The starting design is an antibody Fv that sits mainly on its heavy-chain loops against the target, a type II toxin-antitoxin system PemK/MazF family toxin from a Candidatus Woesearchaeota archaeon. All structures here are computed, and every binding outcome is judged from those models rather than measured.

Target: MKQQDLVWVKLPFSDFSGSKIRPAVIVSNNSYNGQGKNVVVCAVTSKLEPKPYSTTLNQENLSEGALPLKSRIRTDKILQIEKSLVEAPFARINNETFDRLVNEAVKLLKRGKE

Starting design: VH: QVQLQQSDAELVKPGASVKISCKASGYDITDYQTHWAKQKPEQGLEWIGYIYLGNGLIKYNEKFKGKATLTADKSSSTAYMQLNSLTSEDSAVYFCKREFNYHWGQGTTLTVSS VL: DIQMTQSPASLSVSVGETVTITCRASENIHKYLAWYQQKQGKSPQLLVYAASYLVDGVPSRFSGSGSGTQYSLKINSLQSEDFGSYYCQHRYANPRTFGGGTRLEIK

Co-folded model of the target and the binder:
Amino acid sequence: MKQQDLVWVKLPFSDFSGSKIRPAVIVSNNSYNGQGKNVVVCAVTSKLEPKPYSTTLNQENLSEGALPLKSRIRTDKILQIEKSLVEAPFARINNETFDRLVNEAVKLLKRGKE
Amino acid sequence: QVQLQQSDAELVKPGASVKISCKASGYDITDYQTHWAKQKPEQGLEWIGYIYLGNGLIKYNEKFKGKATLTADKSSSTAYMQLNSLTSEDSAVYFCKREFNYHWGQGTTLTVSS
Amino acid sequence: DIQMTQSPASLSVSVGETVTITCRASENIHKYLAWYQQKQGKSPQLLVYAASYLVDGVPSRFSGSGSGTQYSLKINSLQSEDFGSYYCQHRYANPRTFGGGTRLEIK
């Protein structure tokens, strides 16, 4: 598993009644990814309403693989996930898209002026 | 350059086992799925399964469970497929390939003959 | 398993003609479809991925299209180097089933 991988992730429902598989981007660096049982991901959604703290994701944003359904990376939905819940990568995002993702995450995390 | 080099053709007797190798160069095999496919003369292609070392995932087409065993060795950069209990139905060309399907091995011809 | 029905099984055409090969999936594969060309004695080569995206270096006379269960590969102005076998494959679910293939022969 590497930073920038697009993966299917098995996530529990918020009520813990079961789980579903959702797409996500691995955002943790490869040192973190190699050293433990976890990776950090941002969730991906097919809901395309413009929202803050997100990045557009379609086929042109990939360096490898396929994503036929236009999507959005949620940089406000950051999750630590055990590797056992992560399936093999089906695509990879390109460096430009990843840099935009990181910039959105920084905007989310910066202290307010107050 | 990315390259997948497969082992030489094999002529074997029914009931034997064989192990086909697929040596990867130009990339880290732990970063990609390695897939295997079977092609019989005049019958087209069948997907066998894949191995992904990033989290130790192995997936099989149910048709090939018990027939094929997929392994890989990071240090030699080589993926392997073992085929057991060979019959004439196993005579085919076998290919390894890297996800996302851009790079294929040259094929290994297996002939099972008494 | 998702079945892929590819047609025609074979086709004999002249250089310069336009060819269309079709694949029908037994259920929606959401454009997770690839097309391959295989020359005799060689391994398959990826031509099209995600139903409609050409691999770099593939001539623009090749085009893929489709959605849902119906997909096509079109070759405009066929060239002598285009003869061989063509396969579709879905990559939506496991097992990643191939179509039966189309043998394209140049007159």
């Amino acid at each position: 598993m590497k930073q920038q991988d697009l993966v299917w992730v098995k996530l529990p429902f918020s009520d813990f009644s079961g789980s579903k598989i959702r797409p996500a981007v691995i955002v943790s660096n490869n040192s973190y990814n190699g050293q433990g049982k976890n990776v950090v991901v941002c969730a991906v959604t097919s809901k395309l309403e413009p929202k803050p703290y997100s990045t557009t994701l379609n086929q042109e944003n990939l360096s490898e693989g396929a994503l036929p359904l236009k999507s959005r990376i949620r940089t406000d939905k950051i999750l630590q996930i055990e590797k056992s819940l992560v399936e093999a990568p089906f695509a990879r995002i390109n460096n430009e898209t990843f840099d935009r993702l990181v910039n959105e995450a920084v905007k989310l995390l910066k202290r307010g002026k107050e | 350059q990315v390259q997948l080099q497969q082992s030489d053709a094999e002529l074997v007797k029914p009931g034997a086992s064989v192990k086909i190798s697929c040596k990867a160069s130009g990339y880290d095999i732990t970063d990609y799925q390695t897939h295997w496919a079977k092609q019989k003369p005049e019958q087209g292609l069948e997907w066998i399964g894949y191995i992904y070392l990033g989290n130790g995932l192995i997936k099989y087409n149910e048709k090939f469970k018990g027939k094929a065993t997929l392994t890989a060795d990071k240090s030699s950069s080589t993926a392997y497929m073992q085929l057991n209990s060979l019959t004439s139905e196993d005579s085919a060309v076998y290919f390894c390939k890297r996800e996302f399907n851009y790079h294929w091995g040259q094929g290994t011809t297996l002939t099972v003959s008494s | 398993d998702i079945q892929m029905t590819q047609s025609p099984a074979s086709l004999s055409v002249s250089v310069g003609e336009t060819v269309t090969i079709t694949c029908r999936a037994s259920e929606n594969i959401h454009k997770y479809l690839a097309w391959y060309q295989q020359k005799q004695g060689k391994s398959p080569q990826l031509l099209v991925y995600a139903a409609s995206y050409l691999v770099d270096g593939v001539p623009s006379r090749f085009s893929g299209s489709g959605s849902g269960t119906q997909y096509s590969l079109k070759i405009n102005s066929l060239q002598s180097e285009d003869f061989g076998s063509y396969y579709c494959q879905h990559r939506y679910a496991n097992p990643r089933t191939f179509g039966g293939g189309t043998r394209l022969e140049i007159k």

Numbering is sequential along each chain, and binder residues are marked heavy or light. Heavy Asp31 forms a salt bridge with target Lys2, while heavy Tyr32 and Arg98 engage target Glu64. Heavy Gln33, Tyr50 and Tyr52 gather around target Ala88, and heavy Phe100 lies across target Glu64, Gly65 and the Phe90–Arg92 strand. The light chain reaches target Pro68 and Gln59. Each variant is compared with the parent, the best design so far.

## Variant 1

What does heavy p.Asp31Asn/p.Phe100Tyr do to the starting design?

Prediction: This is a far poorer predicted binder, and the parent stays. The variant cannot be placed reliably on the target, so new contacts are unknown. Asparagine removes the charge that paired with target Lys2, and tyrosine adds a hydroxyl to a ring lying against target Glu64 and Phe90. Either could be responsible.

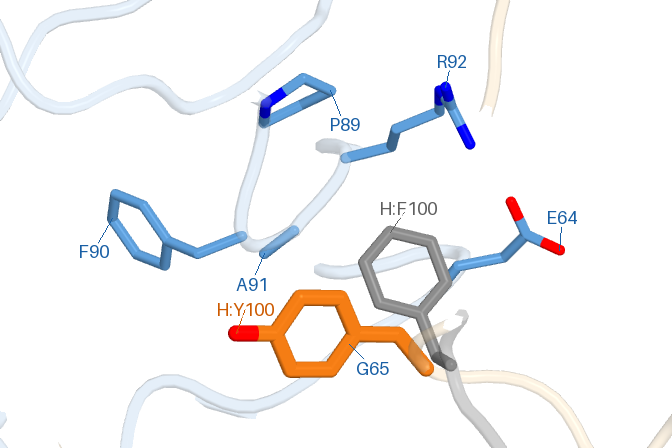
Heavy p.Phe100Tyr is laid onto the parent's pose near target Glu64, Gly65 and Pro89–Arg92, with the old side chain gray, the new one orange and target residues blue. These views use one predicted model apiece and draw its polar contacts as dashes; only those that persist from model to model count as bonds in the text.

## Variant 2

How does heavy p.Gly54Phe/p.Phe100Trp compare?

Prediction: Predicted affinity is much lower, and both edits are dropped. Again no dependable pose emerges. Heavy Gly54 only grazed target Met1, while heavy Phe100 already lay against the target's strand. Both replacements add bulk, so crowding at either site is plausible.

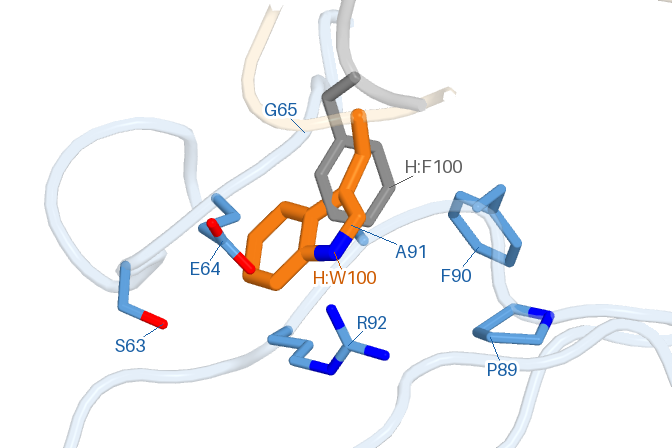
Heavy p.Phe100Trp is overlaid on the parent's pose beside target Ser63–Gly65 and Pro89–Arg92.

## Variant 3

What follows from light p.Ala93Glu/p.Pro95Arg in CDR-L3?

Prediction: Predicted binding is improved, and this becomes the parent. Neither original residue held a steady contact. Light Glu93 now reaches target Ile21, probably with its longer carbon stem, while light Arg95 has no lasting contact. Light His30, Tyr32 and Ala50 gain packing on target Leu69, Trp8 and Pro68 respectively, though heavy Tyr32 leaves target Arg92. Broader light-chain contact may explain the gain, but neither edit can be credited alone.

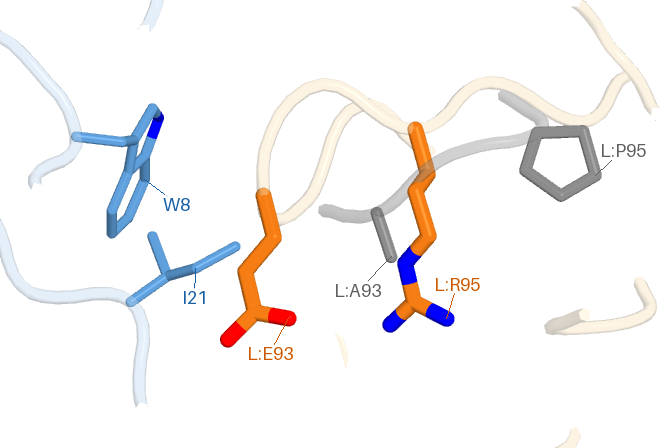
Light p.Ala93Glu/p.Pro95Arg is shown with target Trp8 and Ile21, the old binder laid onto the new pose.

## Variant 4

Light Lys31 in CDR-L1 rests on target Pro68. What happens with light p.Lys31Gly?

Prediction: The edit is predicted to be beneficial and is carried forward. Glycine only brushes target Pro68, so the contacts do not explain the gain. The lysine's packing appears dispensable, and glycine may give the loop more freedom to settle.

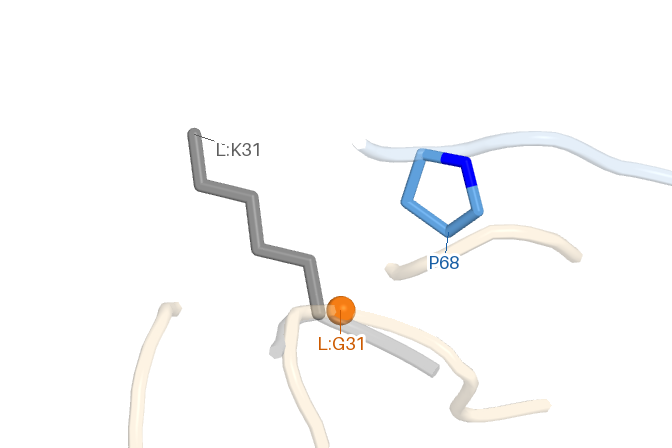
Light p.Lys31Gly is shown beside target Pro68.

## Variant 5

What is the effect of heavy p.Gln33Ser/p.Phe100Pro?

Prediction: The pair is predicted to boost binding and joins the parent. Heavy Gln33 packed on target Ala88 and hydrogen-bonded to the backbone of target Pro89; serine just skims the alanine. At heavy 100 in CDR-H3, proline keeps target Phe90 and Ala91 but gives up the phenylalanine's wider reach. Smaller side chains may let the surfaces seat better, and proline may stiffen the loop, but their shares cannot be separated.

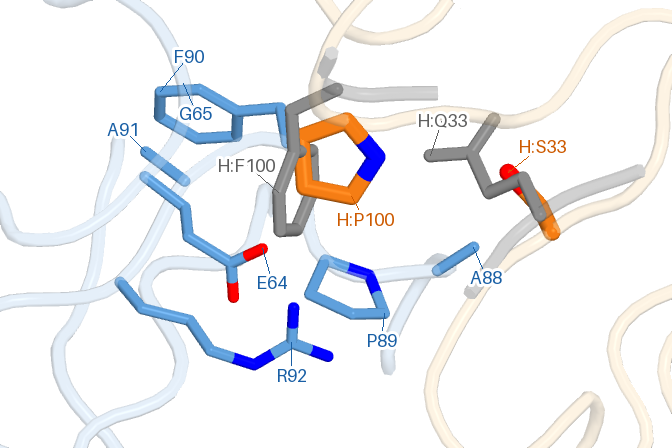
Heavy p.Gln33Ser/p.Phe100Pro is shown with target Glu64, Gly65 and Ala88–Arg92.

## Variant 6

What comes of lengthening an acid in CDR-H1 with heavy p.Asp31Glu?

Prediction: Predicted binding is unchanged, so the parent stays. Glutamate preserves the packing and salt bridge with target Lys2 and the backbone hydrogen bond to target Arg92. Heavy Pro100 slips off target Ala91, and light Tyr49 off target Gln59. A flexible lysine can presumably meet an acid of either length.

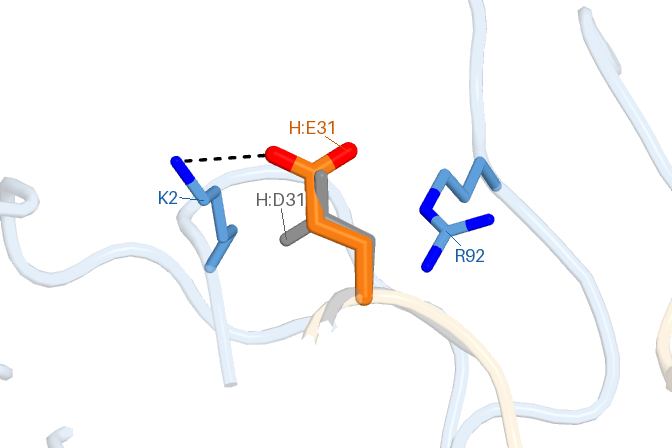
Heavy p.Asp31Glu is shown with target Lys2 and Arg92.

## Variant 7

How does heavy p.Asp31Leu/heavy p.Lys59Arg/light p.Gly31Lys fare?

Prediction: The combination is predicted to be neutral and is not kept. Heavy Leu31 loses the salt bridge to target Lys2 but retains the packing and backbone hydrogen bond. Heavy Arg59 pairs with target Glu87 as the lysine did, and light Lys31 returns to target Pro68. The bridge from heavy Arg98 to target Glu64 also disappears. Neither lost bridge seems essential, although the edits could offset one another.

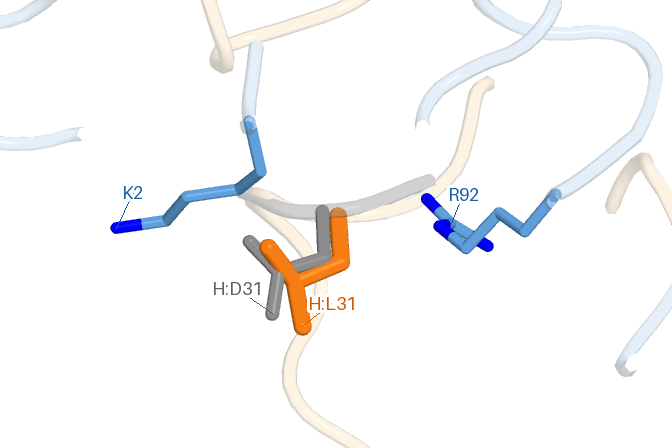
Heavy p.Asp31Leu is shown with target Lys2 and Arg92.

## Variant 8

What results from heavy p.Leu57Glu/light p.His30Asp/light p.Arg91Ser?

Prediction: This is a better predicted binder and becomes the parent. Heavy Glu57 in CDR-H2 packs on target Glu87, as leucine did, and adds a hydrogen bond to the backbone of target Ala88. That bond, perhaps helped by nearby heavy Lys59, may outweigh bringing like charges together. Light Asp30 keeps target Leu69, and light 91 still only grazes target Trp8. No edit is isolated.

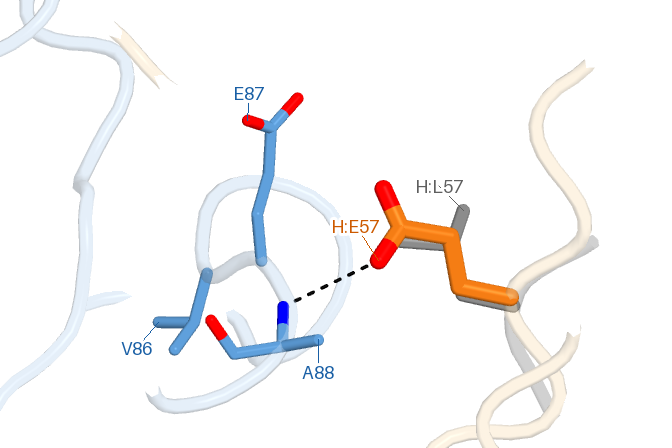
Heavy p.Leu57Glu is shown against target Val86, Glu87 and Ala88.

## Variant 9

Where does heavy p.Asp31Glu/p.Tyr50Ala leave the design?

Prediction: Predicted binding is greatly reduced, and the variant is discarded. Alanine cannot replace the ring's packing on target Ala88, and the pose shifts. Heavy Glu31 keeps only packing on target Lys2, while heavy Gly54 and Glu57 lose hydrogen bonds to the target backbone. Since heavy p.Asp31Glu alone was neutral in an earlier parent, losing the tyrosine is the likelier cause.

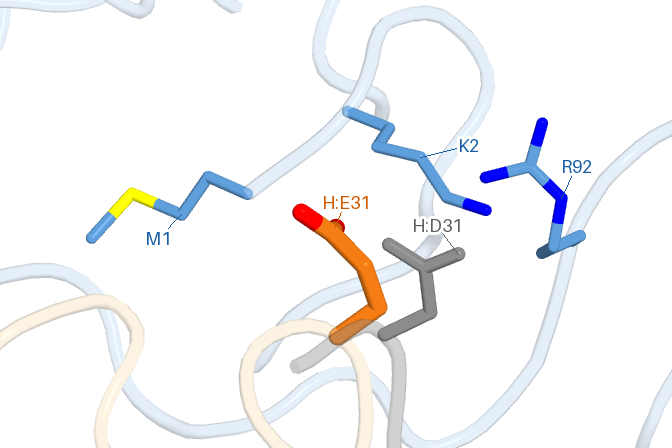
Heavy p.Asp31Glu is shown with target Met1, Lys2 and Arg92.

## Variant 10

What happens when heavy p.Tyr32Lys/light p.Tyr49Leu replaces two tyrosines?

Prediction: The pair is predicted to diminish binding and is dropped. Heavy Lys32 forms a salt bridge with target Glu64, replacing the tyrosine's hydrogen bond and its packing on target Glu64 and Arg92. Light Leu49, in the framework, keeps target Ala66 but loses target Gln59. Hydrogen bonds from heavy Asp31 and Asn101 also vanish. The new charge pair apparently cannot make up for these combined losses.

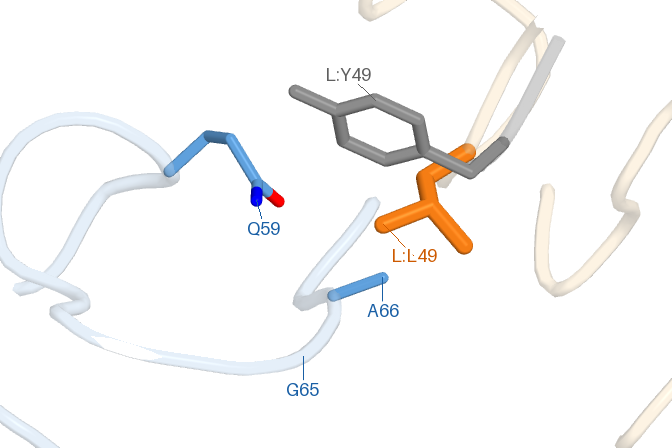
Light p.Tyr49Leu is shown with target Gln59, Gly65 and Ala66.

## Variant 11

What does heavy p.Asp28Asn/light p.Tyr92Phe/light p.Asn94Gly bring?

Prediction: Predicted affinity is about the same, and the parent remains. Heavy 28 has no steady contact either way. Light Phe92 packs on target Trp8 as tyrosine did, suggesting the ring suffices. Light Asn94 packed on target Trp8 and Glu87 and hydrogen-bonded to the latter; glycine hardly reaches either, at little apparent cost.

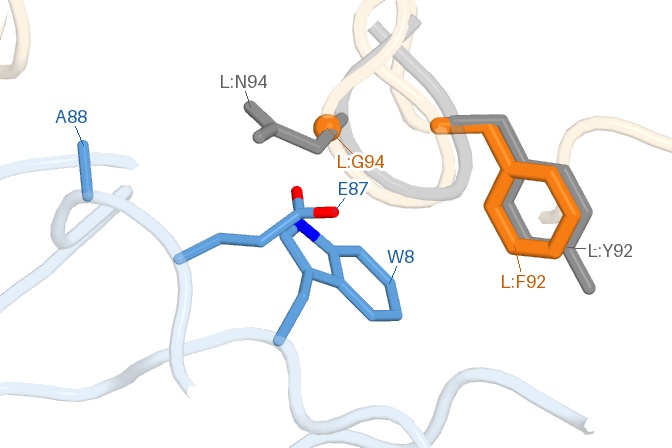
Light p.Tyr92Phe/p.Asn94Gly is shown with target Trp8, Glu87 and Ala88.

## Variant 12

How does the interface respond to heavy p.Tyr52Arg in CDR-H2?

Prediction: This single edit is predicted to be strongly deleterious and is not kept. The model finds no convincing pose. Tyrosine packed on target Met1, Ala88 and Pro89 and hydrogen-bonded to the methionine's backbone. A flexible, charged arginine probably cannot replace a flat ring among these nonpolar side chains.

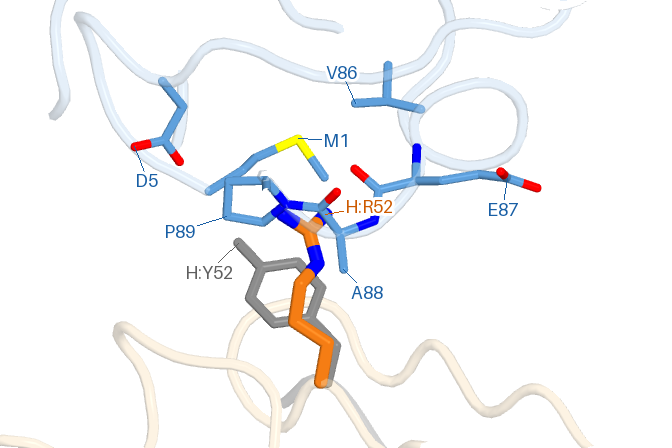
Heavy p.Tyr52Arg is laid onto the parent's pose near target Met1, Asp5 and Val86–Pro89.

## Variant 13

And what of light p.Tyr53Lys in CDR-L2?

Prediction: Predicted binding is unchanged, leaving the parent in place. Lysine packs on target Gln59, a helix residue, just as tyrosine did. This contact with a polar side chain seems not to need a ring.

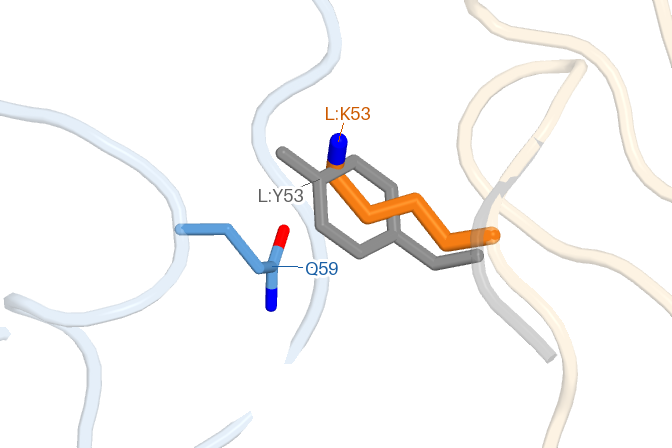
Light p.Tyr53Lys is shown beside target Gln59.

## Variant 14

What is the outcome of heavy p.Glu99Asn/light p.Asn94Gly?

Prediction: Predicted affinity is lower, and the edits are dropped. Heavy Glu99 had no steady target contact, and asparagine only brushes target Pro89 and Phe90. Light Gly94 again loosens its hold on target Trp8 and Glu87, and light Tyr49 leaves target Ala66. Because the glycine was tolerated in variant 11, suspicion falls on heavy 99. Its acid may support CDR-H3, though the contacts do not show this.

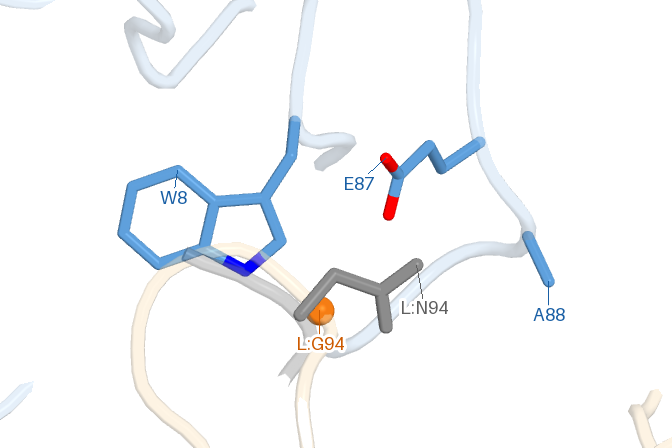
Light p.Asn94Gly is shown with target Trp8, Glu87 and Ala88.

## Variant 15

How do light p.Tyr53Lys/p.Tyr92Phe behave together?

Prediction: They are predicted to be neutral and are not carried forward. Light Lys53 retains target Gln59, and light Phe92 retains target Trp8. With that packing preserved, neither tyrosine hydroxyl appears necessary.

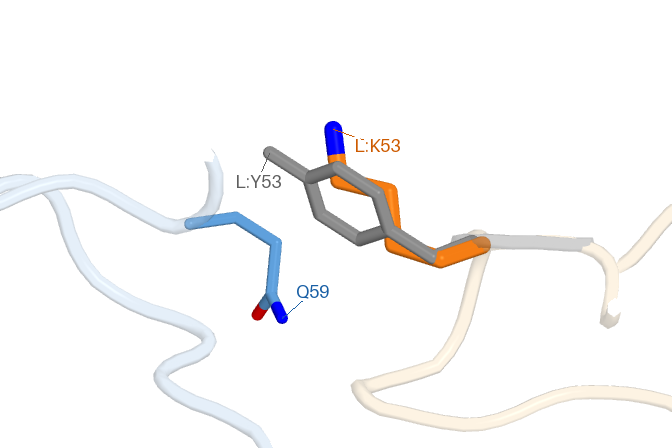
Light p.Tyr53Lys is shown next to target Gln59.

## Variant 16

What changes with heavy p.Asn101Gly/light p.Tyr53Lys/light p.Asn94Gly?

Prediction: Predicted binding holds level, and the parent stays. Heavy Asn101 hydrogen-bonded to target Glu64 and the backbone of target Gly65; glycine has no steady contact. Light Lys53 and Gly94 only graze their former partners. The lost polar contacts may be worth little because water can satisfy the same groups.

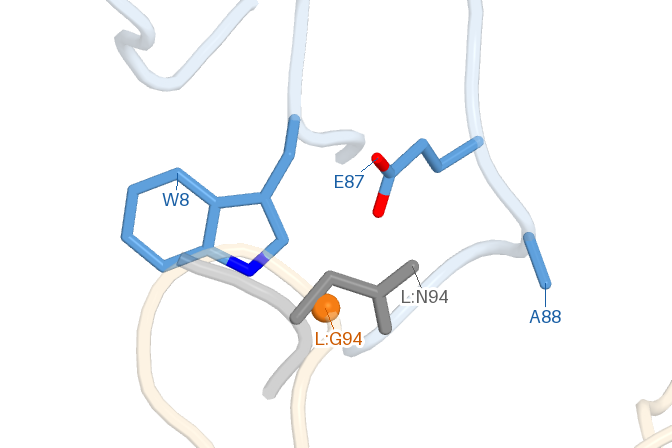
Light p.Asn94Gly is drawn near target Trp8, Glu87 and Ala88.

## Variant 17

How does light p.Gly31Arg/p.Tyr53Phe/p.Glu93Leu compare?

Prediction: The set is predicted to be neutral and is left aside. Light Arg31 skims target Pro68 and Leu69, and light Phe53 keeps target Gln59. Light Leu93 packs on target Trp8 and Ile21 as glutamate did, suggesting that reach matters more than charge there. Light Tyr32 loses target Phe90.

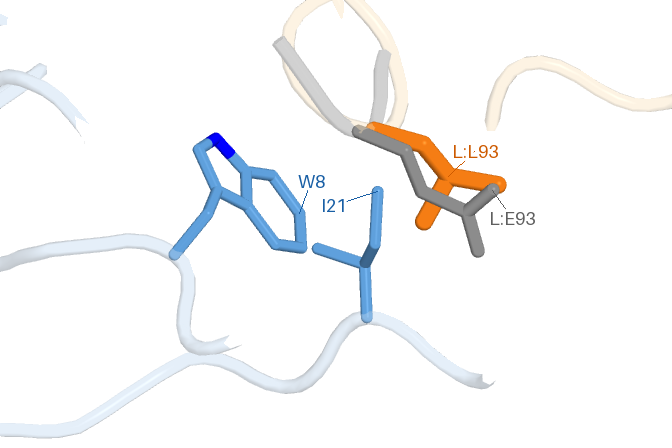
Light p.Glu93Leu is shown with target Trp8 and Ile21.

## Variant 18

What does light p.Tyr53Lys/p.Asn94Gly do without other edits?

Prediction: Predicted affinity is essentially unchanged, and the parent is retained. Light Lys53 makes only glancing contact with target Gln59, as does light Gly94 with target Trp8 and Glu87. This tolerance strengthens the inference that heavy p.Glu99Asn drove the decline in variant 14.

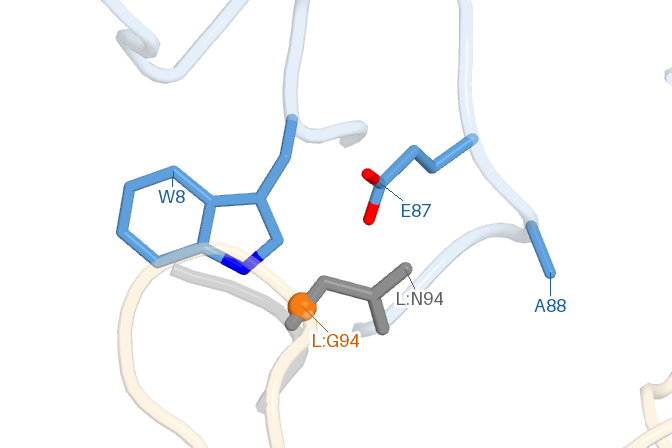
Light p.Asn94Gly is shown alongside target Trp8, Glu87 and Ala88.

## The final design and its target

The best design is variant 8, a far better predicted binder than the start, with a confidently modelled interface. It carries heavy p.Gln33Ser/p.Leu57Glu/p.Phe100Pro and light p.His30Asp/p.Lys31Gly/p.Arg91Ser/p.Ala93Glu/p.Pro95Arg.

Final design: VH: QVQLQQSDAELVKPGASVKISCKASGYDITDYSTHWAKQKPEQGLEWIGYIYLGNGEIKYNEKFKGKATLTADKSSSTAYMQLNSLTSEDSAVYFCKREPNYHWGQGTTLTVSS VL: DIQMTQSPASLSVSVGETVTITCRASENIDGYLAWYQQKQGKSPQLLVYAASYLVDGVPSRFSGSGSGTQYSLKINSLQSEDFGSYYCQHSYENRRTFGGGTRLEIK

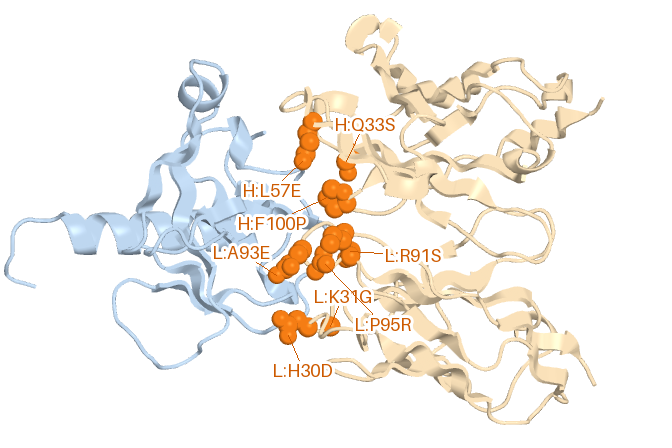
The whole final complex shows the target in pale blue and the binder in pale orange, with side chains that differ from the start as orange spheres.

The predictions favor aromatic rings on the target's Met1, Ala88 and Pro89 patch, most clearly heavy Tyr52 and probably heavy Tyr50. Beside them, heavy Gly54, Asn55 and Glu57 hydrogen-bond to the target backbone, and heavy Lys59 pairs with target Glu87. Small residues at heavy 33 and 100 are favored as a pair, with the proline resting on target Phe90 and Ala91.

On the light chain, the models favor glycine at 31 and broad packing around target Trp8, Ile21 and Pro68, with a ring at light 92 and a side chain longer than alanine at light 93. Heavy 31 and 101 and light 53 and 94 appear tolerant of change.

The predictions argue against arginine at heavy 52 or alanine at heavy 50. Less certainly, they disfavor enlarging heavy 54 or 100, removing the acid at heavy 99, and replacing heavy Tyr32 and light Tyr49 together, even to gain a salt bridge.